The target is a DUF2299 domain-containing protein from Thermoprotei, possibly a single domain of it, with this sequence: MEEEYIDVHEGGREYWLQKIADHIKLRGFRYEAHGDNIRIILERGVTIDFGSEPEGLCFYSRVMLPSGDDHDEINDYISDMSIFIKIASIMPRPVSYVVDESMSDYKILNMKRCFKSFEEVINVIDRLYDHFSQEGRNTSE

The binder is a nanobody (VHH), which starts as: QVQLVESGGGLVQPGRSLRLSCAASGYTIGYYHNAWYRQAPGKQRELVASISVKSSIKYADSVKGRFTISRDNGKNTVYLQMNSLKPEDTAVYYCNVDLGRYWGQGTQVTVSS

The two are predicted to dock like this:
């Protein structure tokens, strides 16, 4: 089996990021592009970012952890976390998690999953589409 | 590329008002958490006000009733209306977008007799 491998060196980063952006656009995701960063914007402002690393193209997502006992803050956290968990369930394992405590007033839980195979990246984007766009997919008018 | 440009700072007397603006380009502010932070010399940066994607608003206790955060999605701009300014409000004010991901350069607010 021959796989198309992602080469992020020697100018390949722009090539692969453009191919990913084209696929994201084909699926009709709300997205933004910022130089070397492509971002899918899901409901409630939860995002999936694509970045290039030495190990390949990486998916990133994050959620703010609650800082106190305010009911509105906790309800927002639960709603945002449900989306974050759904993203994590779509990713092939292992997925890396890191808590960012650089801000004094909140913590951010980050996820990262990197791929060297373009087919794997596209498969993940297609699974995201299936799980987040079910209504649009089934209304072919 | 994402850019944030703050404006509206300055030197004012106590009791006066200022309106800070944070004009954004390269992203849509309505998709993200937006916040104003401030940092006085020798002190830690502190949250002043924030507005969530669902428009839930939070203020520091020290500014409640005096400051108002808002945003105008049509102009892609976040505002901080600062009324009844006090000398303790003196600080560099920073616009923050996406939970610490993007920061402006800061605008100085000085409240002095």
């Amino acid at each position: 089996m021959e796989e198309e491998y992602i080469d992020v060196h020697e100018g390949g980063r722009e090539y692969w990021l453009q191919k990913i952006a084209d696929h994201i656009k084909l699926r009709g995701f709300r997205y933004e592009a910022h130089g070397d960063n492509i971002r899918i914007i899901l409901e409630r402002g939860v995002t999936i970012d694509f970045g290039s690393e030495p190990e390949g193209l990486c998916f990133y997502s994050r959620v703010m952890l609650p800082s106190g006992d305010d009911h509105d803050e906790i309800n927002d956290y639960i709603s945002d976390m449900s989306i974050f968990i759904k993203i994590a369930s779509i990713m092939p394992r292992p997925v890396s998690y890191v808590v960012d405590e650089s801000m004094s007033d909140y913590k951010i839980l980050n996820m990262k999953r990197c791929f060297k195979s373009f087919e794997e990246v596209i498969n993940v984007i297609d699974r995201l589409y299936d799980h987040f766009s079910q209504e649009g997919r089934n209304t072919s008018e | 590329q994402v850019q944030l440009v703050e404006s509206g700072g300055g030197l004012v007397q106590p009791g006066r008002s200022l309106r800070l603006s944070c004009a954004a380009s390269g992203y849509t502010i309505g998709y993200y958490h937006n916040a104003w932070y401030r940092q006085a010399p020798g002190k830690q940066r502190e949250l002043v006000a924030s507005i969530s994607v669902k428009s839930s608003i939070k203020y520091a206790d020290s500014v409640k009733g005096r400051f108002t955060i808002s945003r105008d999605n049509g102009k892609n701009t976040v505002y901080l209306q600062m009324n009844s300014l006090k000398p303790e409000d003196t600080a560099v004010y920073y616009c923050n977008v996406d939970l610490g991901r993007y920061w402006g350069q800061g605008t100085q607010v000085t409240v002095s007799s």

The site spans target strands carrying Glu32, His34, Arg39, Ile41, Asp49, Arg62 and Met64, loops around Arg44 and Tyr106, and an acidic helical stretch from Asp72 to Asp80. Numbering is sequential along each chain, not by an antibody scheme. Every structure and binding effect here comes from computation rather than experiment. Each step makes substitutions in the working design, the best nanobody so far.

What follows from Tyr31→Trp in CDR1 together with Asp98→Phe in CDR3? The variant is predicted to bind far worse. Tyr31 lies against the target's Arg30, Glu32 and Ile41, while Asp98 forms salt bridges with its Arg39 and Arg62. Phenylalanine cannot replace that charge pairing, but the variant has no reliable modelled position, so the cause is uncertain.

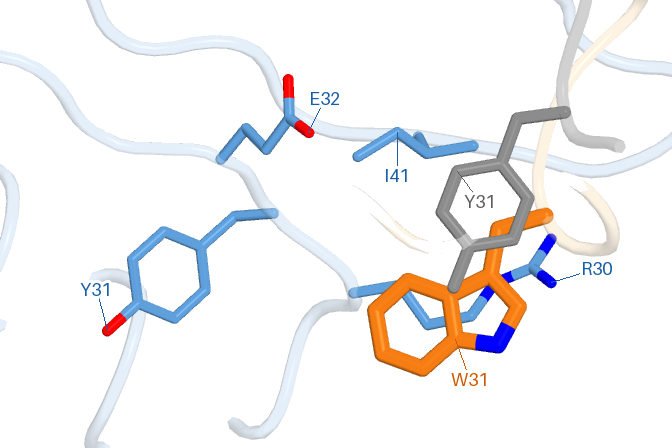
Tyr31→Trp near target Arg30, Glu32 and Ile41, with the old side chain gray, the new one orange and target residues blue. In every panel, a dashed line is a polar contact in that particular model; a bond that most other predictions lack is treated as absent in the text.

How does the nanobody fare with Asp98→Gly and Arg101→Phe, both in CDR3? It comes out far behind in the prediction and cannot be placed with confidence. Asp98 pairs with target arginines and Arg101 with target Asp49, so the substitutions probably remove a charge pattern that complements the strands.

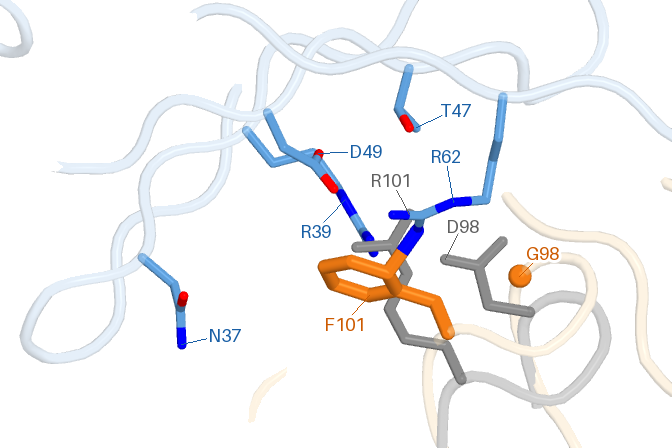
Asp98→Gly and Arg101→Phe beside target Arg39, Asp49 and Arg62.

What if Arg101→Phe comes with Tyr31→Val instead? Predicted binding is again far worse, with no dependable arrangement of the complex. Keeping Asp98 is not enough here. Valine lacks the hydroxyl and reach with which Tyr31 can meet target Arg30, and phenylalanine cannot form a salt bridge with target Asp49; either loss could matter.

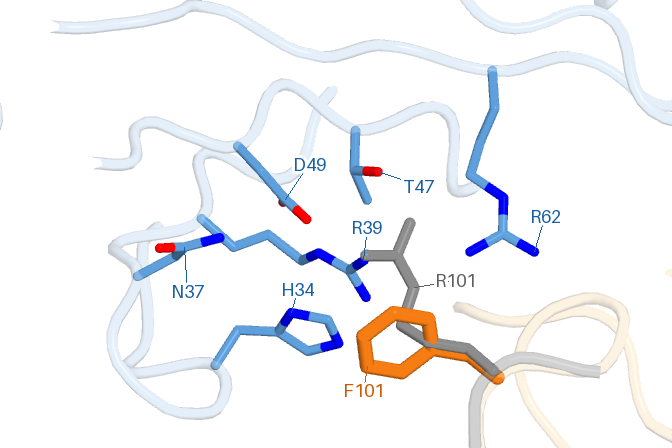
Arg101→Phe among target His34, Arg39, Asp49 and Arg62.

Where do Gly26→Ala in CDR1 and Arg101→Tyr leave the design? They leave it behind in the prediction. Position 26 loses its backbone hydrogen bond to target His34, and Tyr101 rests against that histidine instead of engaging target Asp49 and Arg62. New contacts, including a salt bridge from binder Lys54 to target Asp80, apparently do not compensate.

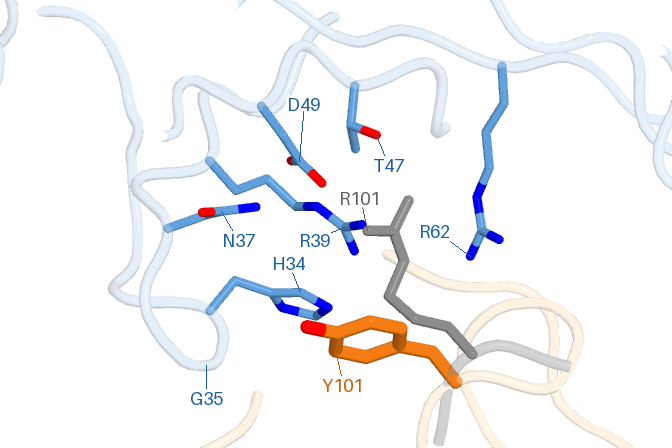
Arg101→Tyr with target His34, Arg39, Asp49 and Arg62.

What is the effect of Ser56→Thr in CDR2 with Asp98→Tyr? This variant is predicted to bind far worse, and its placement is uncertain. Ser56 only grazes target Asp76, so the likelier cause is the loss of Asp98's negative charge beside target Arg39 and Arg62, although the step does not separate the substitutions.

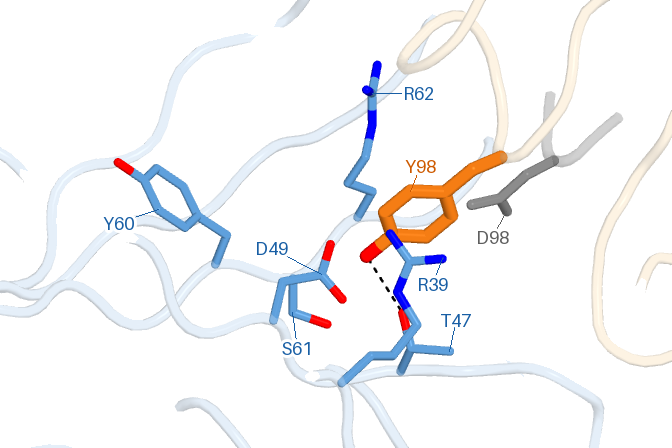
Asp98→Tyr near target Arg39, Thr47, Asp49 and Arg62.

How do Ser56→Arg and the CDR3 substitution Leu99→Met play out? The result is predicted to bind better and becomes the working design. Where serine scarcely reaches the target helix, the long, positive arginine forms salt bridges with its Asp72 and Asp76. Met99 keeps leucine's packing against target Met64 and Tyr106 and the backbone hydrogen bond to Tyr106, but loses contact with target Ile108. The new charge pairing is a plausible explanation, though methionine may contribute too.

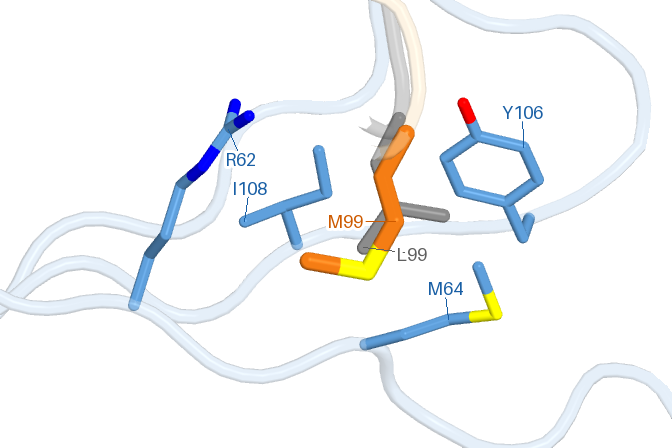
Leu99→Met among target Arg62, Met64, Tyr106 and Ile108.

What does Val53→Pro in CDR2 do on its own? It comes out ahead in the prediction and is carried forward. Proline sits against target Arg44 and Gly45 just as valine does, but its neighbours change. Binder Gly30 and Tyr31 gain backbone hydrogen bonds to those residues, respectively, and binder Lys54 leaves Arg44 and hydrogen-bonds to target Ser79. Proline restricts the backbone, which may help settle the adjacent loops against the target.

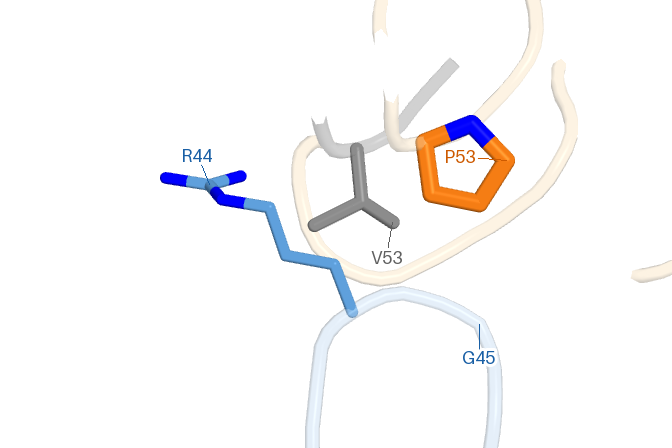
Val53→Pro beside target Arg44 and Gly45.

What comes of Ile29→Leu in CDR1 with Ser55→Gly in CDR2? Predicted binding improves, and both join the working design. Neither position touches the target consistently, before or after, so the contacts do not explain the gain. An effect on loop shape is possible.

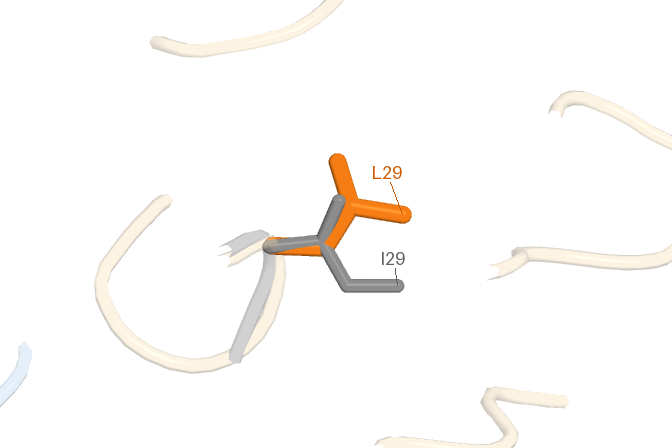
Ile29→Leu, with no target residue close enough to be drawn.

How does Thr28→Ile in CDR1 compare? It comes out about level in the prediction and is not kept. Isoleucine loses threonine's side-chain hydrogen bond to target Glu32 while retaining the backbone one, which suggests that the hydroxyl adds little here.

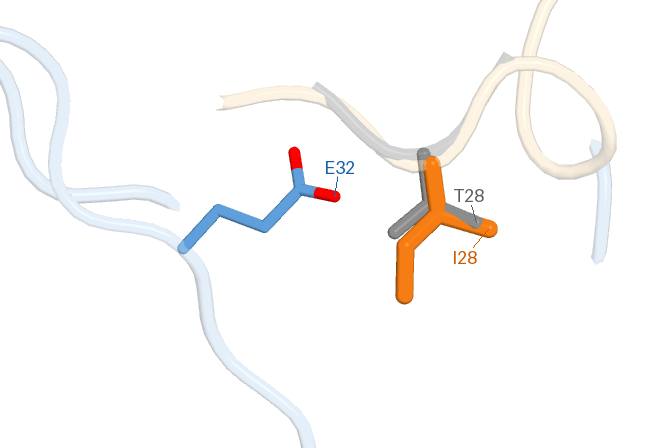
Thr28→Ile next to target Glu32.

What happens with Tyr31→Glu? The variant is predicted to bind worse. Glutamate forms a salt bridge with target Arg30 and still touches Ile41, but gives up tyrosine's packing against target Glu32 and its backbone hydrogen bond with Gly45. The new charge pair seems to be worth less than the fit of the aromatic ring.

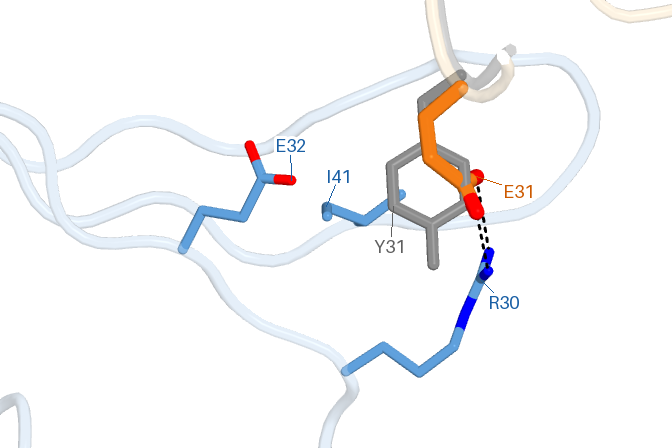
Tyr31→Glu with target Arg30, Glu32 and Ile41.

Where does the neighbouring substitution Tyr32→Gln lead? Predicted binding is about the same, so the working design keeps tyrosine. Its hydrogen bonds to target Glu32 and Arg39 give way to a glutamine bond with target Thr47 and packing against Gly45. Binder Val2, Gly26 and Tyr27 leave target His34, with Gly26 bonding to target Asn37 instead. One polar network appears to stand in for another.

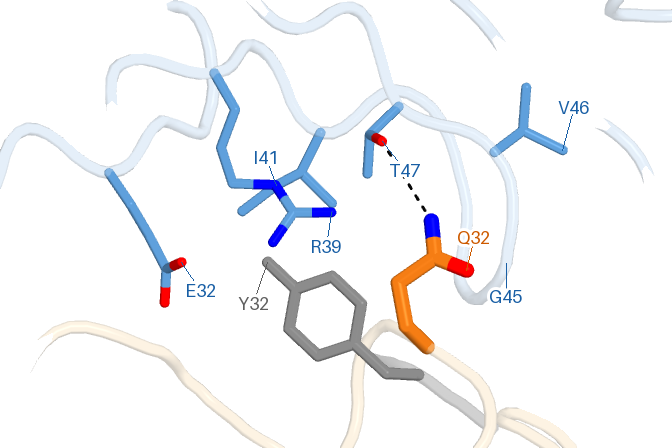
Tyr32→Gln among target Glu32, Arg39, Gly45 and Thr47.

How does the design respond to Tyr31→Ile? It falls far behind in the prediction. Isoleucine still touches target Arg30 and Ile41 but, like glutamate, loses the Glu32 and Gly45 contacts, this time with no salt bridge in return. The losses spread to binder Thr28's side-chain bond with target Glu32 and binder Lys54's salt bridge with target Asp80. Hydrophobicity alone seems insufficient, and tyrosine's shape may help position both CDR1 and CDR2.

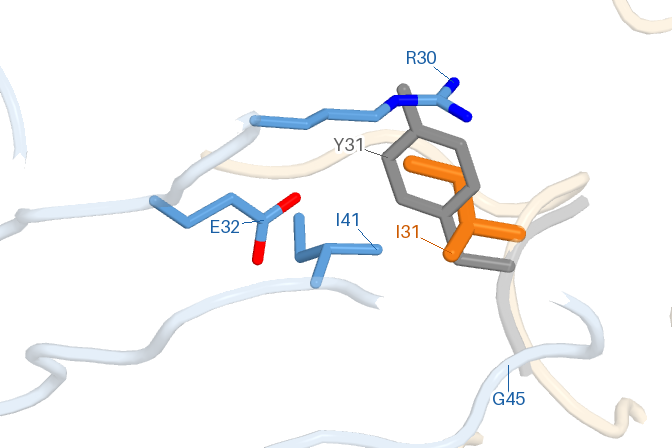
Tyr31→Ile near target Arg30, Glu32, Ile41 and Gly45.

What results from Gly30→Asp in CDR1 and Gly100→Met in CDR3? The pair is predicted to bind far worse. Asp30 adds a salt bridge with target Arg44, and Met100 nestles against target Met103, Tyr106 and Ile108. However, position 100 loses its backbone hydrogen bond to Tyr106, and binder Tyr37 loses its hold on target Asp105. One or both glycines may permit a backbone geometry that matters more than added side-chain contact.

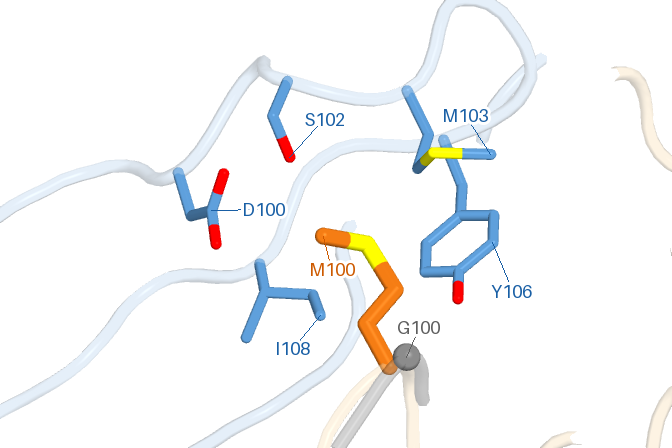
Gly100→Met beside target Met103, Tyr106 and Ile108.

What about Asp98→Trp combined with Met99→Glu? This comes out far behind in the prediction. Glu99 takes over the salt bridge with target Arg39 and Trp98 lies against target Thr47, Arg62 and Met64, but the backbone hydrogen bonds from these positions to target Arg62 and Tyr106 disappear. CDR1 also loses bonds to target His34 and Arg39. Moving the acid along by a residue apparently preserves a charge pair without preserving the loop's fit.

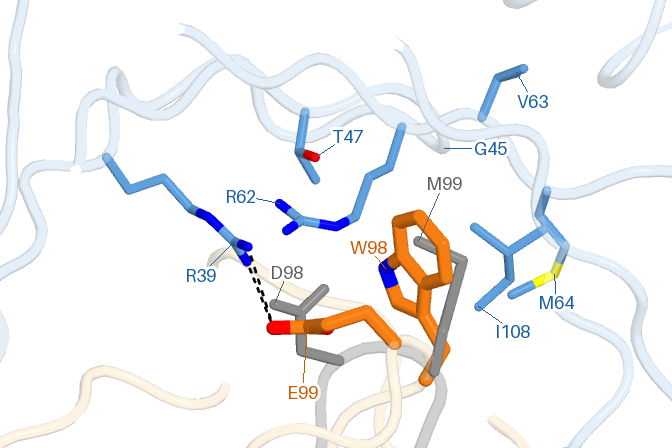
Asp98→Trp and Met99→Glu among target Arg39, Thr47, Arg62 and Met64.

How do Gly30→Lys and the CDR2 substitution Lys54→Glu fare together? They leave predicted binding essentially unchanged and are not adopted. Position 30 loses its backbone bond to target Arg44, while the reversed charge at 54 switches partners from target Asp80 to Arg44. Binder Lys58 also gains a salt bridge with target Glu73, so gains and losses may roughly cancel.

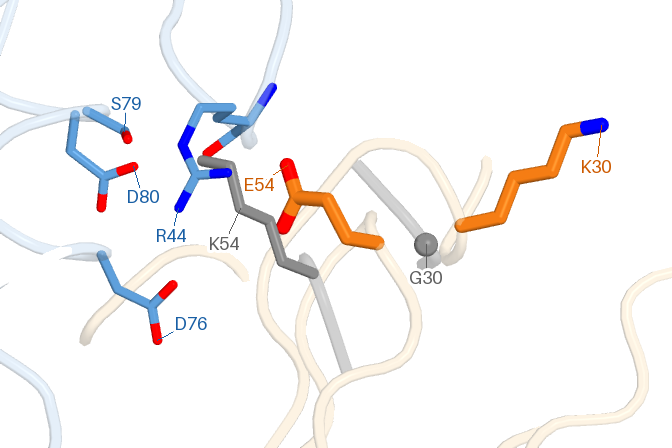
Gly30→Lys and Lys54→Glu with target Arg44, Asp76, Ser79 and Asp80.

What do Tyr31→Met and Asp98→Trp bring? Binding is predicted to be far worse, and no trustworthy model of the complex emerges. The ring that lies across target Arg30, Glu32 and Ile41 is gone, as is the acid that pairs with target Arg39. Their shares of the loss cannot be separated.

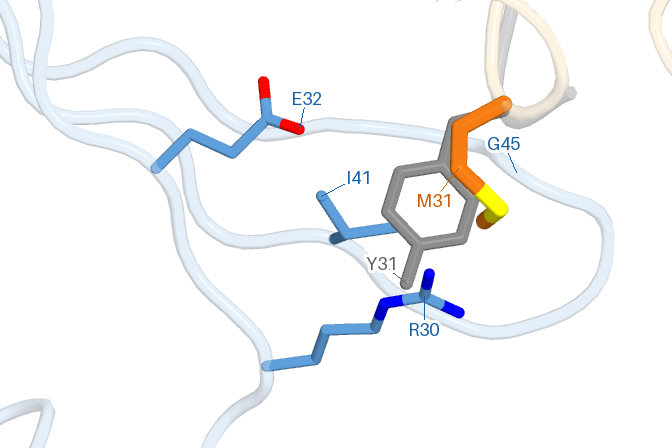
Tyr31→Met near target Arg30, Glu32, Ile41 and Gly45.

How does Tyr32→Leu with Asp98→Thr turn out? It lands far behind in the prediction, with its position on the target unresolved. Leucine cannot make tyrosine's hydrogen bonds to target Glu32 and Arg39, and threonine lacks aspartate's charge. Depriving Arg39 of these partners is a plausible cause.

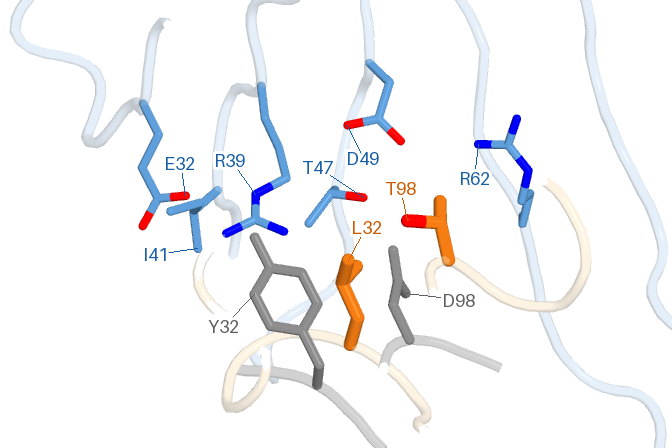
Tyr32→Leu and Asp98→Thr beside target Glu32, Arg39 and Arg62.

The best design overall carries Ile29→Leu, Val53→Pro, Ser55→Gly, Ser56→Arg and Leu99→Met. It is predicted to bind far better than the starting nanobody, with a confidently modelled interface. Its sequence is: QVQLVESGGGLVQPGRSLRLSCAASGYTLGYYHNAWYRQAPGKQRELVASISPKGRIKYADSVKGRFTISRDNGKNTVYLQMNSLKPEDTAVYYCNVDMGRYWGQGTQVTVSS

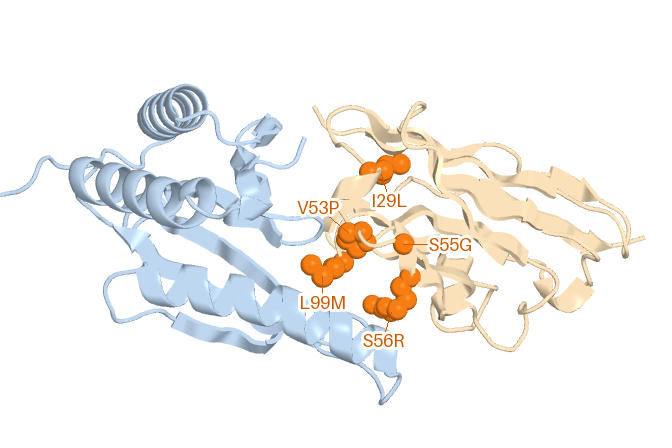
The whole final complex, with the target pale blue, the binder pale orange and side chains that differ from the start as orange spheres.

The predictions favor a binder that matches the mixed charges of the target's strands, with Asp98 facing target Arg39 and Arg62, and Arg101 facing target Asp49. Every variant replacing either falls behind, although always alongside another substitution. The clearest single-position evidence is for tyrosine at 31, spread across target Arg30, Glu32 and Ile41, and proline at 53, against target Arg44 and Gly45. Also favored, as pairs, are arginine at 56 toward the acidic helix with hydrophobic methionine at 99 against target Met64 and Tyr106, and leucine at 29 with glycine at 55.

Binder positions 28, 32 and 54 appear to tolerate some change. The predictions argue against neutral replacements for Asp98, aromatic rings in place of Arg101, giving up Tyr31, and replacing Gly30 and Gly100 together. Above all, they favor keeping the backbone hydrogen bonds to target Gly45, Arg62 and Tyr106, since variants that lose them come out behind even when they gain salt bridges or packing.